Substitutions in a minibinder against a Rap1a immunity protein domain-containing protein

The target is a Rap1a immunity protein domain-containing protein from unclassified Hydrogenophilales, and the sequence may represent one domain of it.

Target sequence: MNIIKKTIAAIVIAAASMPTQAEFVTGNQLANDLRERAKYETGNGGLTYGAISSSGFISGVADFANDGKHVCFPEATTSGQVNAVVTKYVLDNPQDWNESAVDLVYMAIREAFPCKKKGAK

Starting binder sequence: SKEERDEILLFDVIFKTLYYAPVAELQKKEGSSAEEIRARANKAKAELSKRVAARSDSPELKAKVQAQFEKLDKMIDAVLASN

Backbone model:
């Protein structure tokens, strides 16, 4: 079993073990995970569970948030782009780290990928 | 490799559906109707089903995915029932 398989399995086991009424992950925890990912991406740290879990978390939130009403992803939008947008938003707004991580990610996505206002055609 | 693929597919479904209900709650607070949220949940399940079916024909995986969708539906029901 290779390292990638073990890493993926660990993420899924943790997610599957979450209580149905568990407290929401806070912006403080998310910000910490995003700083760990930044260290990995610049060669200043190893790949951590937090770096992996934050990426999956953001992707899950974005997937459901894309409702064609409040959030509209352009066709070429990538998961990497969404991750970068959310990371900047969260790390630029430490005054909001006491809020729910889901709220922060959703707000970041709403601001960056609003649906276009339709004009008459 | 098939067992690994099916495991990854199931985990993707579980991981994503854990966060759908919190997002649905935010959408409700922003004025989405119960019908709009249910339609989004149904579309999300259909997309996940399509991705799973494209990669695996395992009846065991399909049954596990369906069980997770039932859990999601209960979580969405709770969101829609709340004020």
């Amino acid at each position: 079993m290779n390292i990638i398989k073990k890493t993926i399995a660990a993420i899924v086991i943790a997610a599957a073990s979450m209580p149905t009424q568990a407290e929401f992950v806070t912006g403080n925890q998310l910000a910490n995970d995003l700083r760990e990912r930044a260290k990995y991406e610049t060669g200043n740290g190893g790949l951590t569970y937090g770096a992996i879990s934050s990426s999956g978390f953001i992707s899950g939130v974005a997937d459901f948030a894309n409702d064609g009403k409040h959030v509209c992803f352009p066709e070429a939008t990538t998961s990497g782009q969404v991750n970068a947008v959310v990371t900047k938003y969260v790390l630029d707004n430490p005054q909001d780290w006491n809020e729910s991580a889901v709220d922060l990610v959703y707000m970041a996505i709403r601001e960056a990928f609003p649906c276009k206002k339709k004009g008459a055609k | 490799s098939k067992e690994e693929r099916d495991e990854i597919l199931l985990f993707d479904v579980i991981f994503k559906t854990l966060y759908y209900a919190p997002v649905a709650e935010l959408q409700k607070k922003e004025g989405s109707s119960a019908e709009e949220i249910r339609a989004r949940a149904n579309k999300a399940k259909a997309e996940l089903s399509k991705r799973v079916a494209a990669r695996s024909d395992s009846p065991e995986l399909k049954a596990k995915v369906q069980a997770q969708f039932e859990k999601l539906d209960k979580m969405i029901d709770a969101v829609l029932a709340s004020n």

All structures and binding outcomes described here are computed predictions, and none comes from an experiment.

Round 1. As a result of I37F/A44M, predicted affinity toward the target is lost relative to the starting design, which serves as the baseline. Binder I37 and A44 both lie in helix 2 and only graze F64, an aromatic residue on a target helix. The variant cannot be placed on the target with confidence, so its contacts are unknown. Binder Y20, V23, A24, Q27, R40 and A41 already surround that ring, and there may be little room for larger neighbours, although the effects of the two substitutions cannot be separated. Neither is kept.

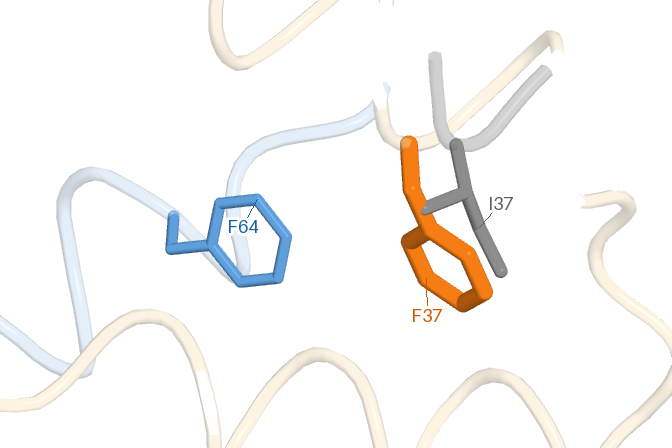
I37F near target F64, with the old side chain in gray, the new one in orange and target residues in blue. In every panel, a dashed line is a polar contact in that particular model; the text goes by what most predictions agree on, which may be fewer bonds.

Round 2. The F15K variant is predicted to leave the binder better able to bind the target. In helix 1, binder F15 rests against target G56, whereas the lysine only brushes target S53 and G56. Further along the helix, binder E30 now packs against target R110, its salt-bridge partner in the starting design. The lysine makes no salt bridge of its own, so the local contacts do not readily explain the gain. One possibility is that a flexible, polar side chain suits this spot better than a rigid ring and lets the helix settle more comfortably. F15K is carried forward into the baseline.

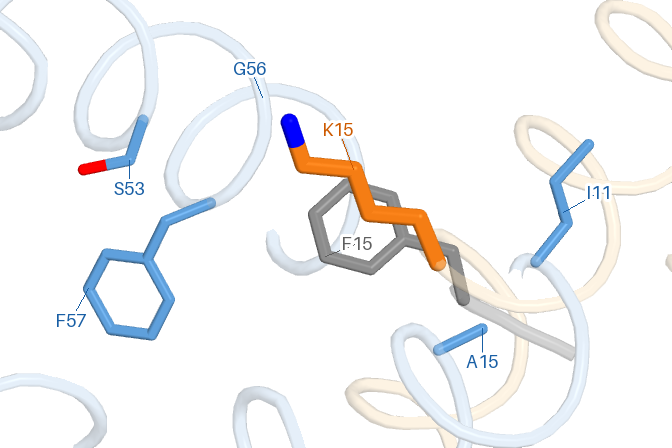
F15K with target I11, A15, S53, G56 and F57.

Round 3. For L26Y/E36Q, predicted binding deteriorates sharply relative to the baseline. Binder L26, in helix 1, lies against target D103 and Y106, while binder E36, in helix 2, packs against the target loop residue K69 and forms a salt bridge with it. No reliable binding mode emerges for the variant. Tyrosine puts a larger, stiffer group in place of the leucine, and glutamine preserves the shape of glutamate but removes the charge that attracts the lysine. Either could account for the loss, and both are dropped.

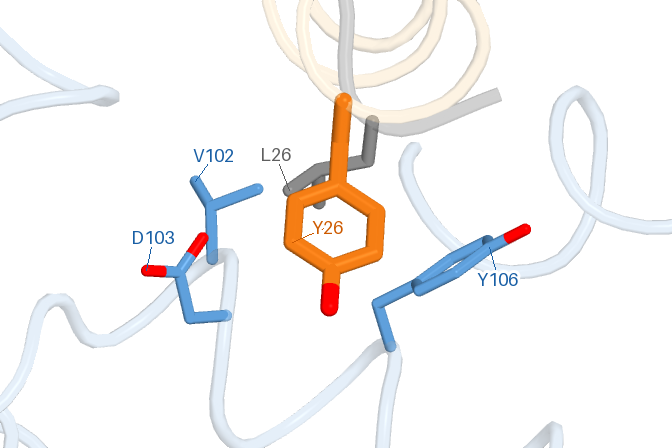
L26Y, with the variant laid onto the earlier design's pose, beside target V102, D103 and Y106.

Round 4. Introducing A24Y/I76K into the binder greatly lowers its predicted affinity for the target. Both positions face target F64: binder A24 packs against it from helix 1, and binder I76 just reaches it from helix 3. The variant's position on the target is too uncertain to assign new contacts. A tyrosine may overfill a space suited to a methyl group, and a lysine may bring an unpaired charge into nonpolar surroundings. The baseline is unchanged.

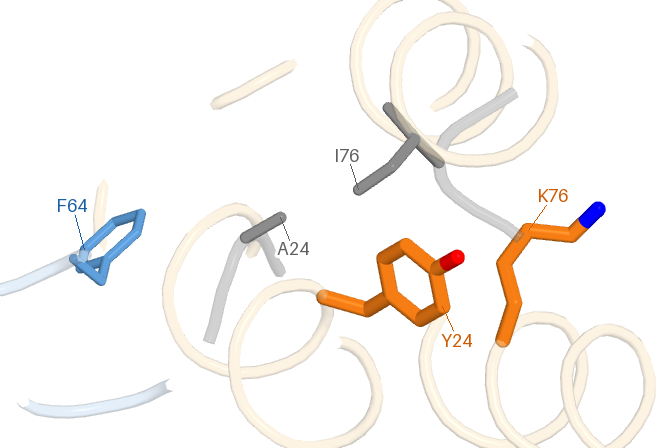
A24Y and I76K around target F64.

Round 5. The L26I variant probably binds the target far worse, according to the prediction. The packing of binder L26 against target D103 and Y106 gives way to a complex with no dependable arrangement. This substitution stands alone and conserves both size and hydrophobicity, which points to shape as the cause. Isoleucine branches next to the backbone, reaches outward differently and is less favorable in a helix than leucine. A need for leucine's particular shape would also be consistent with the tyrosine variant of round 3. L26 is retained.

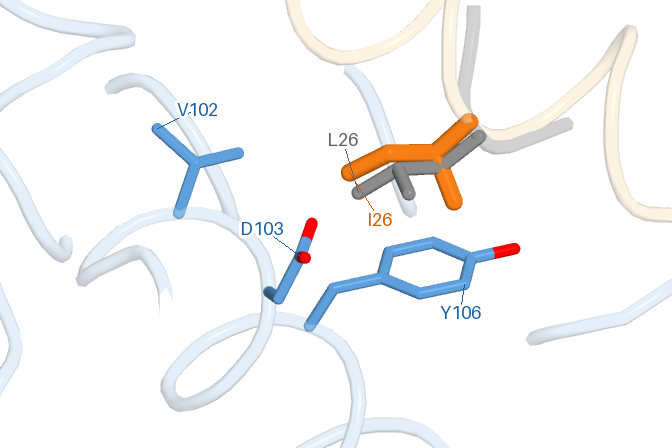
L26I, with the variant superposed on the earlier design's pose, beside target V102, D103 and Y106.

Round 6. As a result of A41V, some of the computed affinity toward the target is lost. The valine in binder helix 2 packs against target F64, as the alanine does, but the binder shifts on the target. Binder Q27 gives up both its packing on F64 and its hydrogen bond to that residue's backbone, and bonds instead to the backbone of target A65 and to target D67. Binder R40 loses its hydrogen bond to the backbone of target D63. The added methyl groups appear to act as a wedge, displacing nearby polar contacts whose replacements do not make up the loss. The baseline keeps A41.

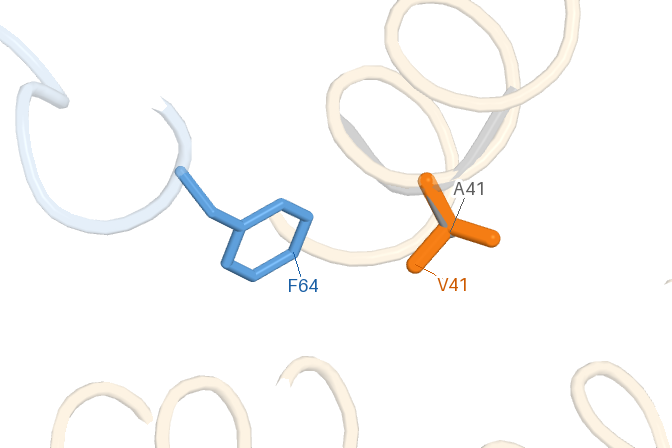
A41V and target F64, with the old binder laid onto the new pose.

Round 7. The L18Y/R40A variant is expected to leave the binder much less able to bind the target. Binder L18, in helix 1, has only a glancing contact with target A15. Binder R40 does considerably more, donating hydrogen bonds to the backbone of target D63 and F64 and packing against target F64 and D67. No convincing complex is obtained for the variant. Arginine is well suited to the end of a target helix, where backbone carbonyls are available, and alanine can neither reach them nor bond to them through its side chain. That loss is the likelier cause, though a contribution from L18Y cannot be excluded. Neither substitution is adopted.

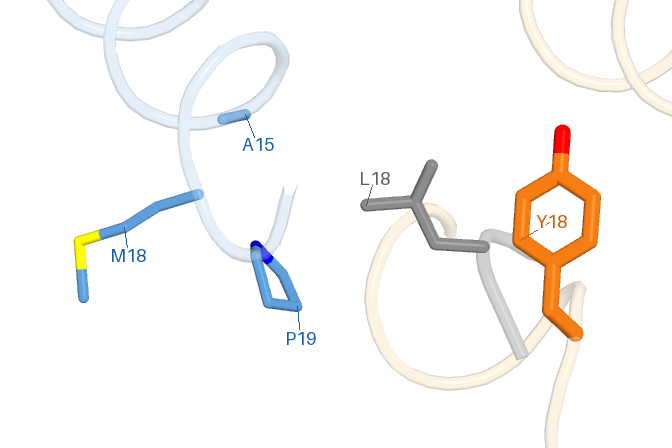
L18Y, with the variant laid onto the earlier design's pose, near target A15, M18 and P19.

Round 8. With A44G/K64L, modelled binding deteriorates relative to the baseline. Binder A44 packs against target F64 in the baseline, and the glycine makes no consistent contact. Binder K64, in helix 3, has no stable partner on the target, whereas the leucine packs against target V12 in a complex where the binder sits differently. Glycine removes a methyl group and tends to loosen a helix, while the added hydrophobic side chain may encourage the alternative placement. The new contact does not bring a net gain, and both substitutions are discarded.

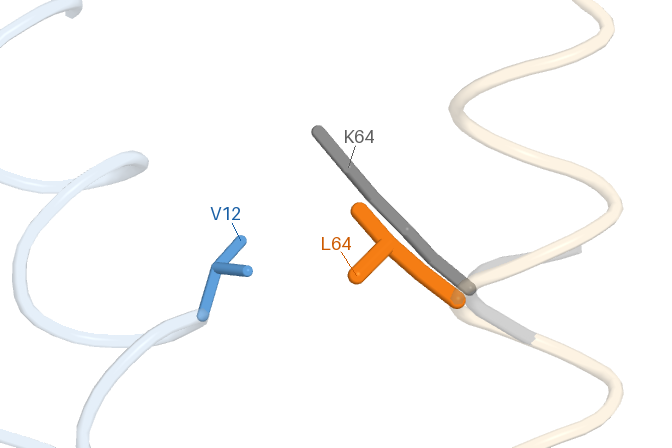
K64L and target V12, with the old binder superposed on the new pose.

Round 9. Introducing E7R/A24V into the binder lowers its predicted affinity for the target by a wide margin. Binder E7, early in helix 1, has no persistent target contact in the baseline, while binder A24 packs against target F64. The variant's placement is unresolved. Valine, like tyrosine in round 4, enlarges position 24, and both results fit a tight space beside the target ring. Each comes with a second substitution, however, here a charge reversal, so this remains an inference. The baseline stands.

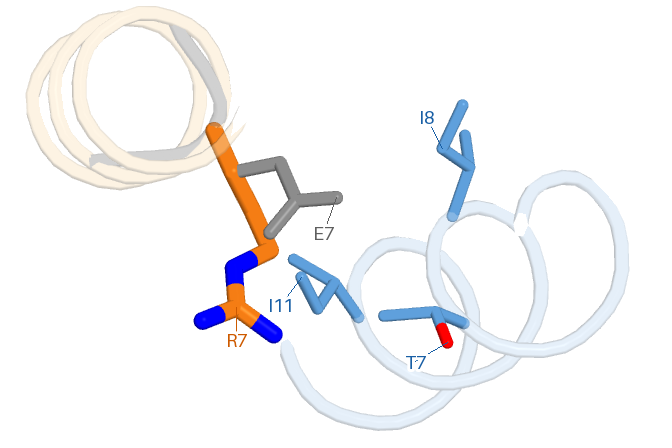
E7R, with the variant laid onto the earlier design's pose, near target T7, I8 and I11.

Round 10. The F11L/Y19L variant probably binds the target far better, as modelled. Both positions are in binder helix 1. Although binder F11 packs against target V12 in the starting design, it has no steady contact in the baseline, and neither does the leucine that replaces it. Binder Y19 packs against target A22 and F57, whereas L19 packs against target F57 and G60. Because glycine lacks a side chain, G60 leaves a shallow recess on the target helix that a compact hydrophobic group may fill well. The contacts thus point to Y19L, but F11L could act indirectly, and neither is tested alone. Both join F15K in the baseline.

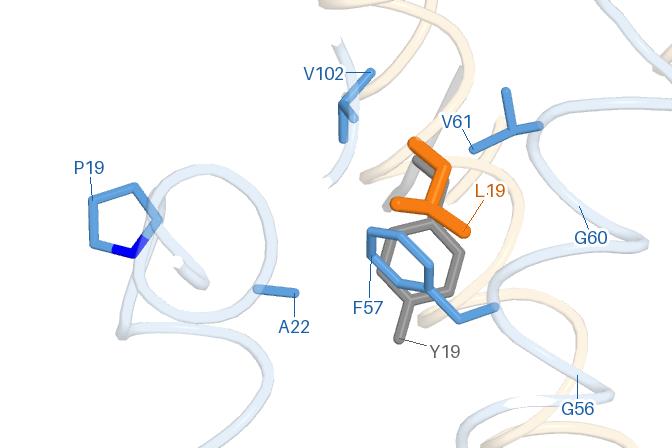
Y19L with target P19, A22, G56, F57, G60, V61 and V102.

Round 11. As a result of L19D/L26T, much of the predicted affinity toward the target is lost. Binder L19 covers target F57 and G60, and binder L26 covers target D103 and Y106. With both replaced, the binder finds no well-defined position. Aspartate would place a charge against a nonpolar patch, and threonine is shorter and more polar than leucine, with the same early branching as the isoleucine of round 5. Either is a plausible cause, and both leucines stay.

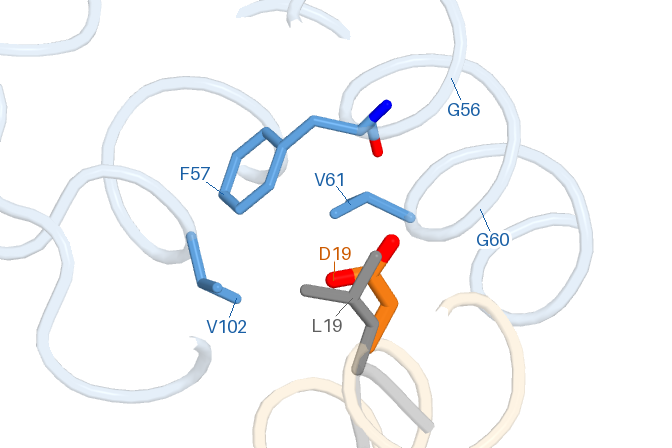
L19D, with the variant superposed on the earlier design's pose, among target G56, F57, G60, V61 and V102.

Round 12. The L19F/R40W variant is predicted to leave the binder far less able to bind the target. In the baseline, binder L19 packs against target F57 and G60, and binder R40 bonds to the backbone of target D63 while lying against target F64 and D67. The variant yields no trustworthy contacts. Earlier designs accommodate tyrosine at position 19, so a ring there seems an incomplete explanation. Tryptophan lacks the charge and flexible reach of arginine, and the result agrees with round 7 in suggesting that R40 is hard to replace. The pair is not carried forward.

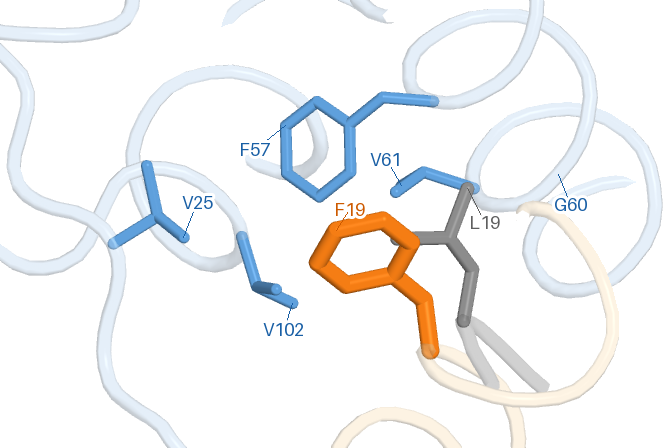
L19F with target V25, F57, G60, V61 and V102.

Round 13. For P22E/E36K, predicted binding deteriorates severely against the baseline. Binder P22, in helix 1, packs against target V102, and binder E36 forms its salt bridge with target K69. The variant has no clear binding mode. Glutamate would set a charge beside the valine and remove any bend that proline imposes on the helix, while lysine at position 36 would turn an attraction into a repulsion. Their shares of the loss are unknown, and neither is kept.

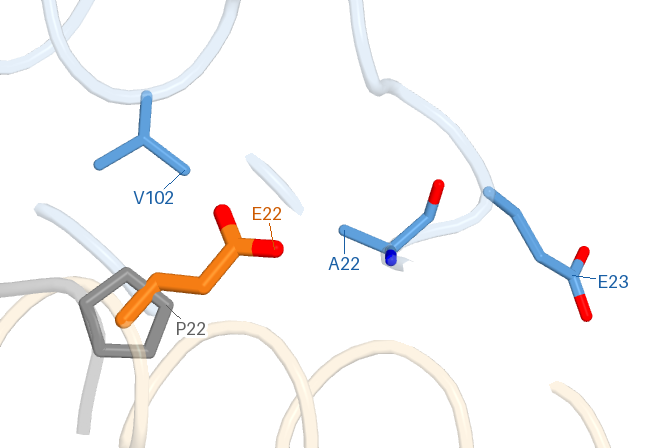
P22E with target A22, E23 and V102.

Round 14. Introducing V23Y into the binder sharply lowers its expected affinity for the target. Binder V23 projects from helix 1 into a hydrophobic pocket lined by target V61, F64, A65 and Y106. With tyrosine as the only change, the complex can no longer be modelled with confidence. The pocket is probably too small for the ring, which would hold the helix away from the target and disturb neighbouring contacts. V23 remains in the baseline.

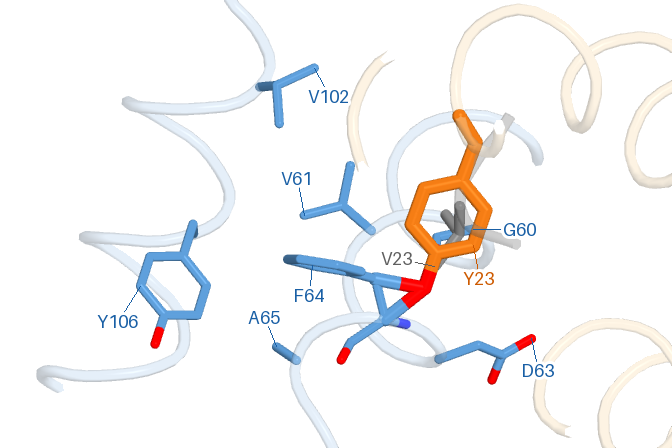
V23Y with target G60, V61, D63, F64, A65, V102 and Y106.

Round 15. The E36L variant probably binds the target much worse, on the computed evidence. Leucine cannot reproduce the salt bridge from binder E36 to target K69, and the variant settles on no reliable position. This round isolates position 36, which rounds 3 and 13 change only alongside other residues. Glutamine, lysine and leucine all lack a negative charge, so the simplest reading is that the charge pair helps secure helix 2 to the target loop. E36 is retained.

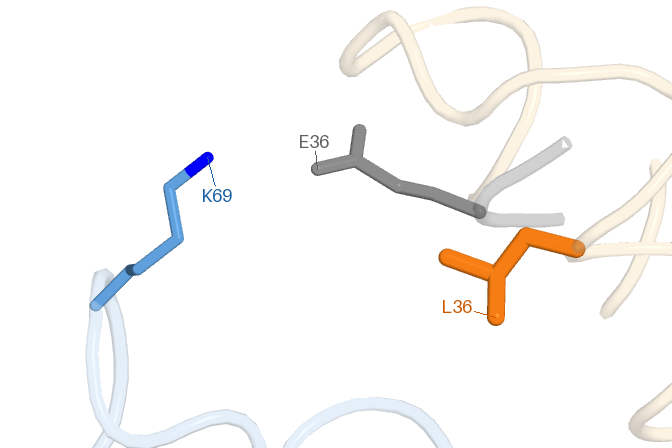
E36L beside target K69.

Round 16. As a result of L10M/A44G, a large part of the modelled affinity toward the target is lost. Binder L10, in helix 1, lightly touches target V12, and the methionine makes no lasting contact. Glycine at binder position 44 again loses the packing against target F64, and the backbone hydrogen bond from binder G31 to target K69 also disappears. These modest changes do not fully explain so large a drop. Together with rounds 1 and 8, the result suggests that alanine suits position 44, although no round changes it alone. Neither substitution is kept.

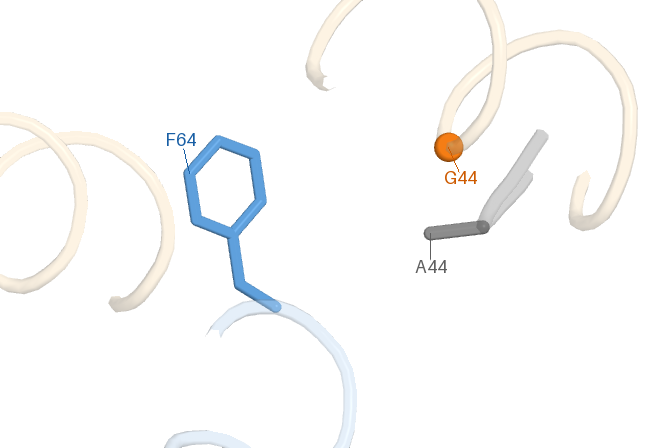
A44G beside target F64.

The best design is the baseline established in round 10. It carries F11L/F15K/Y19L and is predicted to bind far better than the starting design, with a confidently modelled interface.

Final binder sequence: SKEERDEILLLDVIKKTLLYAPVAELQKKEGSSAEEIRARANKAKAELSKRVAARSDSPELKAKVQAQFEKLDKMIDAVLASN

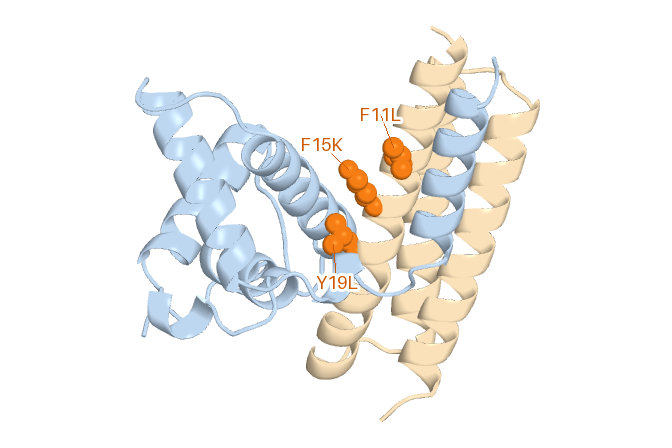
The whole final complex, with the target in pale blue, the binder in pale orange and side chains that differ from the start as orange spheres.

The predictions favor a binder that closely encloses target F64 and runs its first helix over the adjoining hydrophobic surface. Binder Y20 lies against target G60 and F64, V23 fills the pocket formed by target V61, F64, A65 and Y106, and P22 meets target V102. Leucine is preferred at binder position 26, against target D103 and Y106, and the best design also uses it at position 19, against target F57 and G60. Alanine appears to suit binder positions 24, 41 and 44 around the F64 ring, with the most direct evidence at 41. At position 15, lysine is favored over phenylalanine despite making little contact.

Around this center, the predictions favor polar side chains matched to specific partners. Binder Q27 and R40 donate hydrogen bonds to the backbone of target F64 and D63, respectively. Binder E30 bonds to target Y106 and pairs with target R110, binder R51 pairs with target D63, and binder E36 supplies an apparently important negative charge opposite target K69. The changes to avoid, on these predictions, are added bulk at position 23 or 41, even a conservative replacement of L26, and loss of the charge at 36. Less certainly, the same applies to enlarging A24, replacing A44 or R40, and putting acidic residues at positions 19 and 22.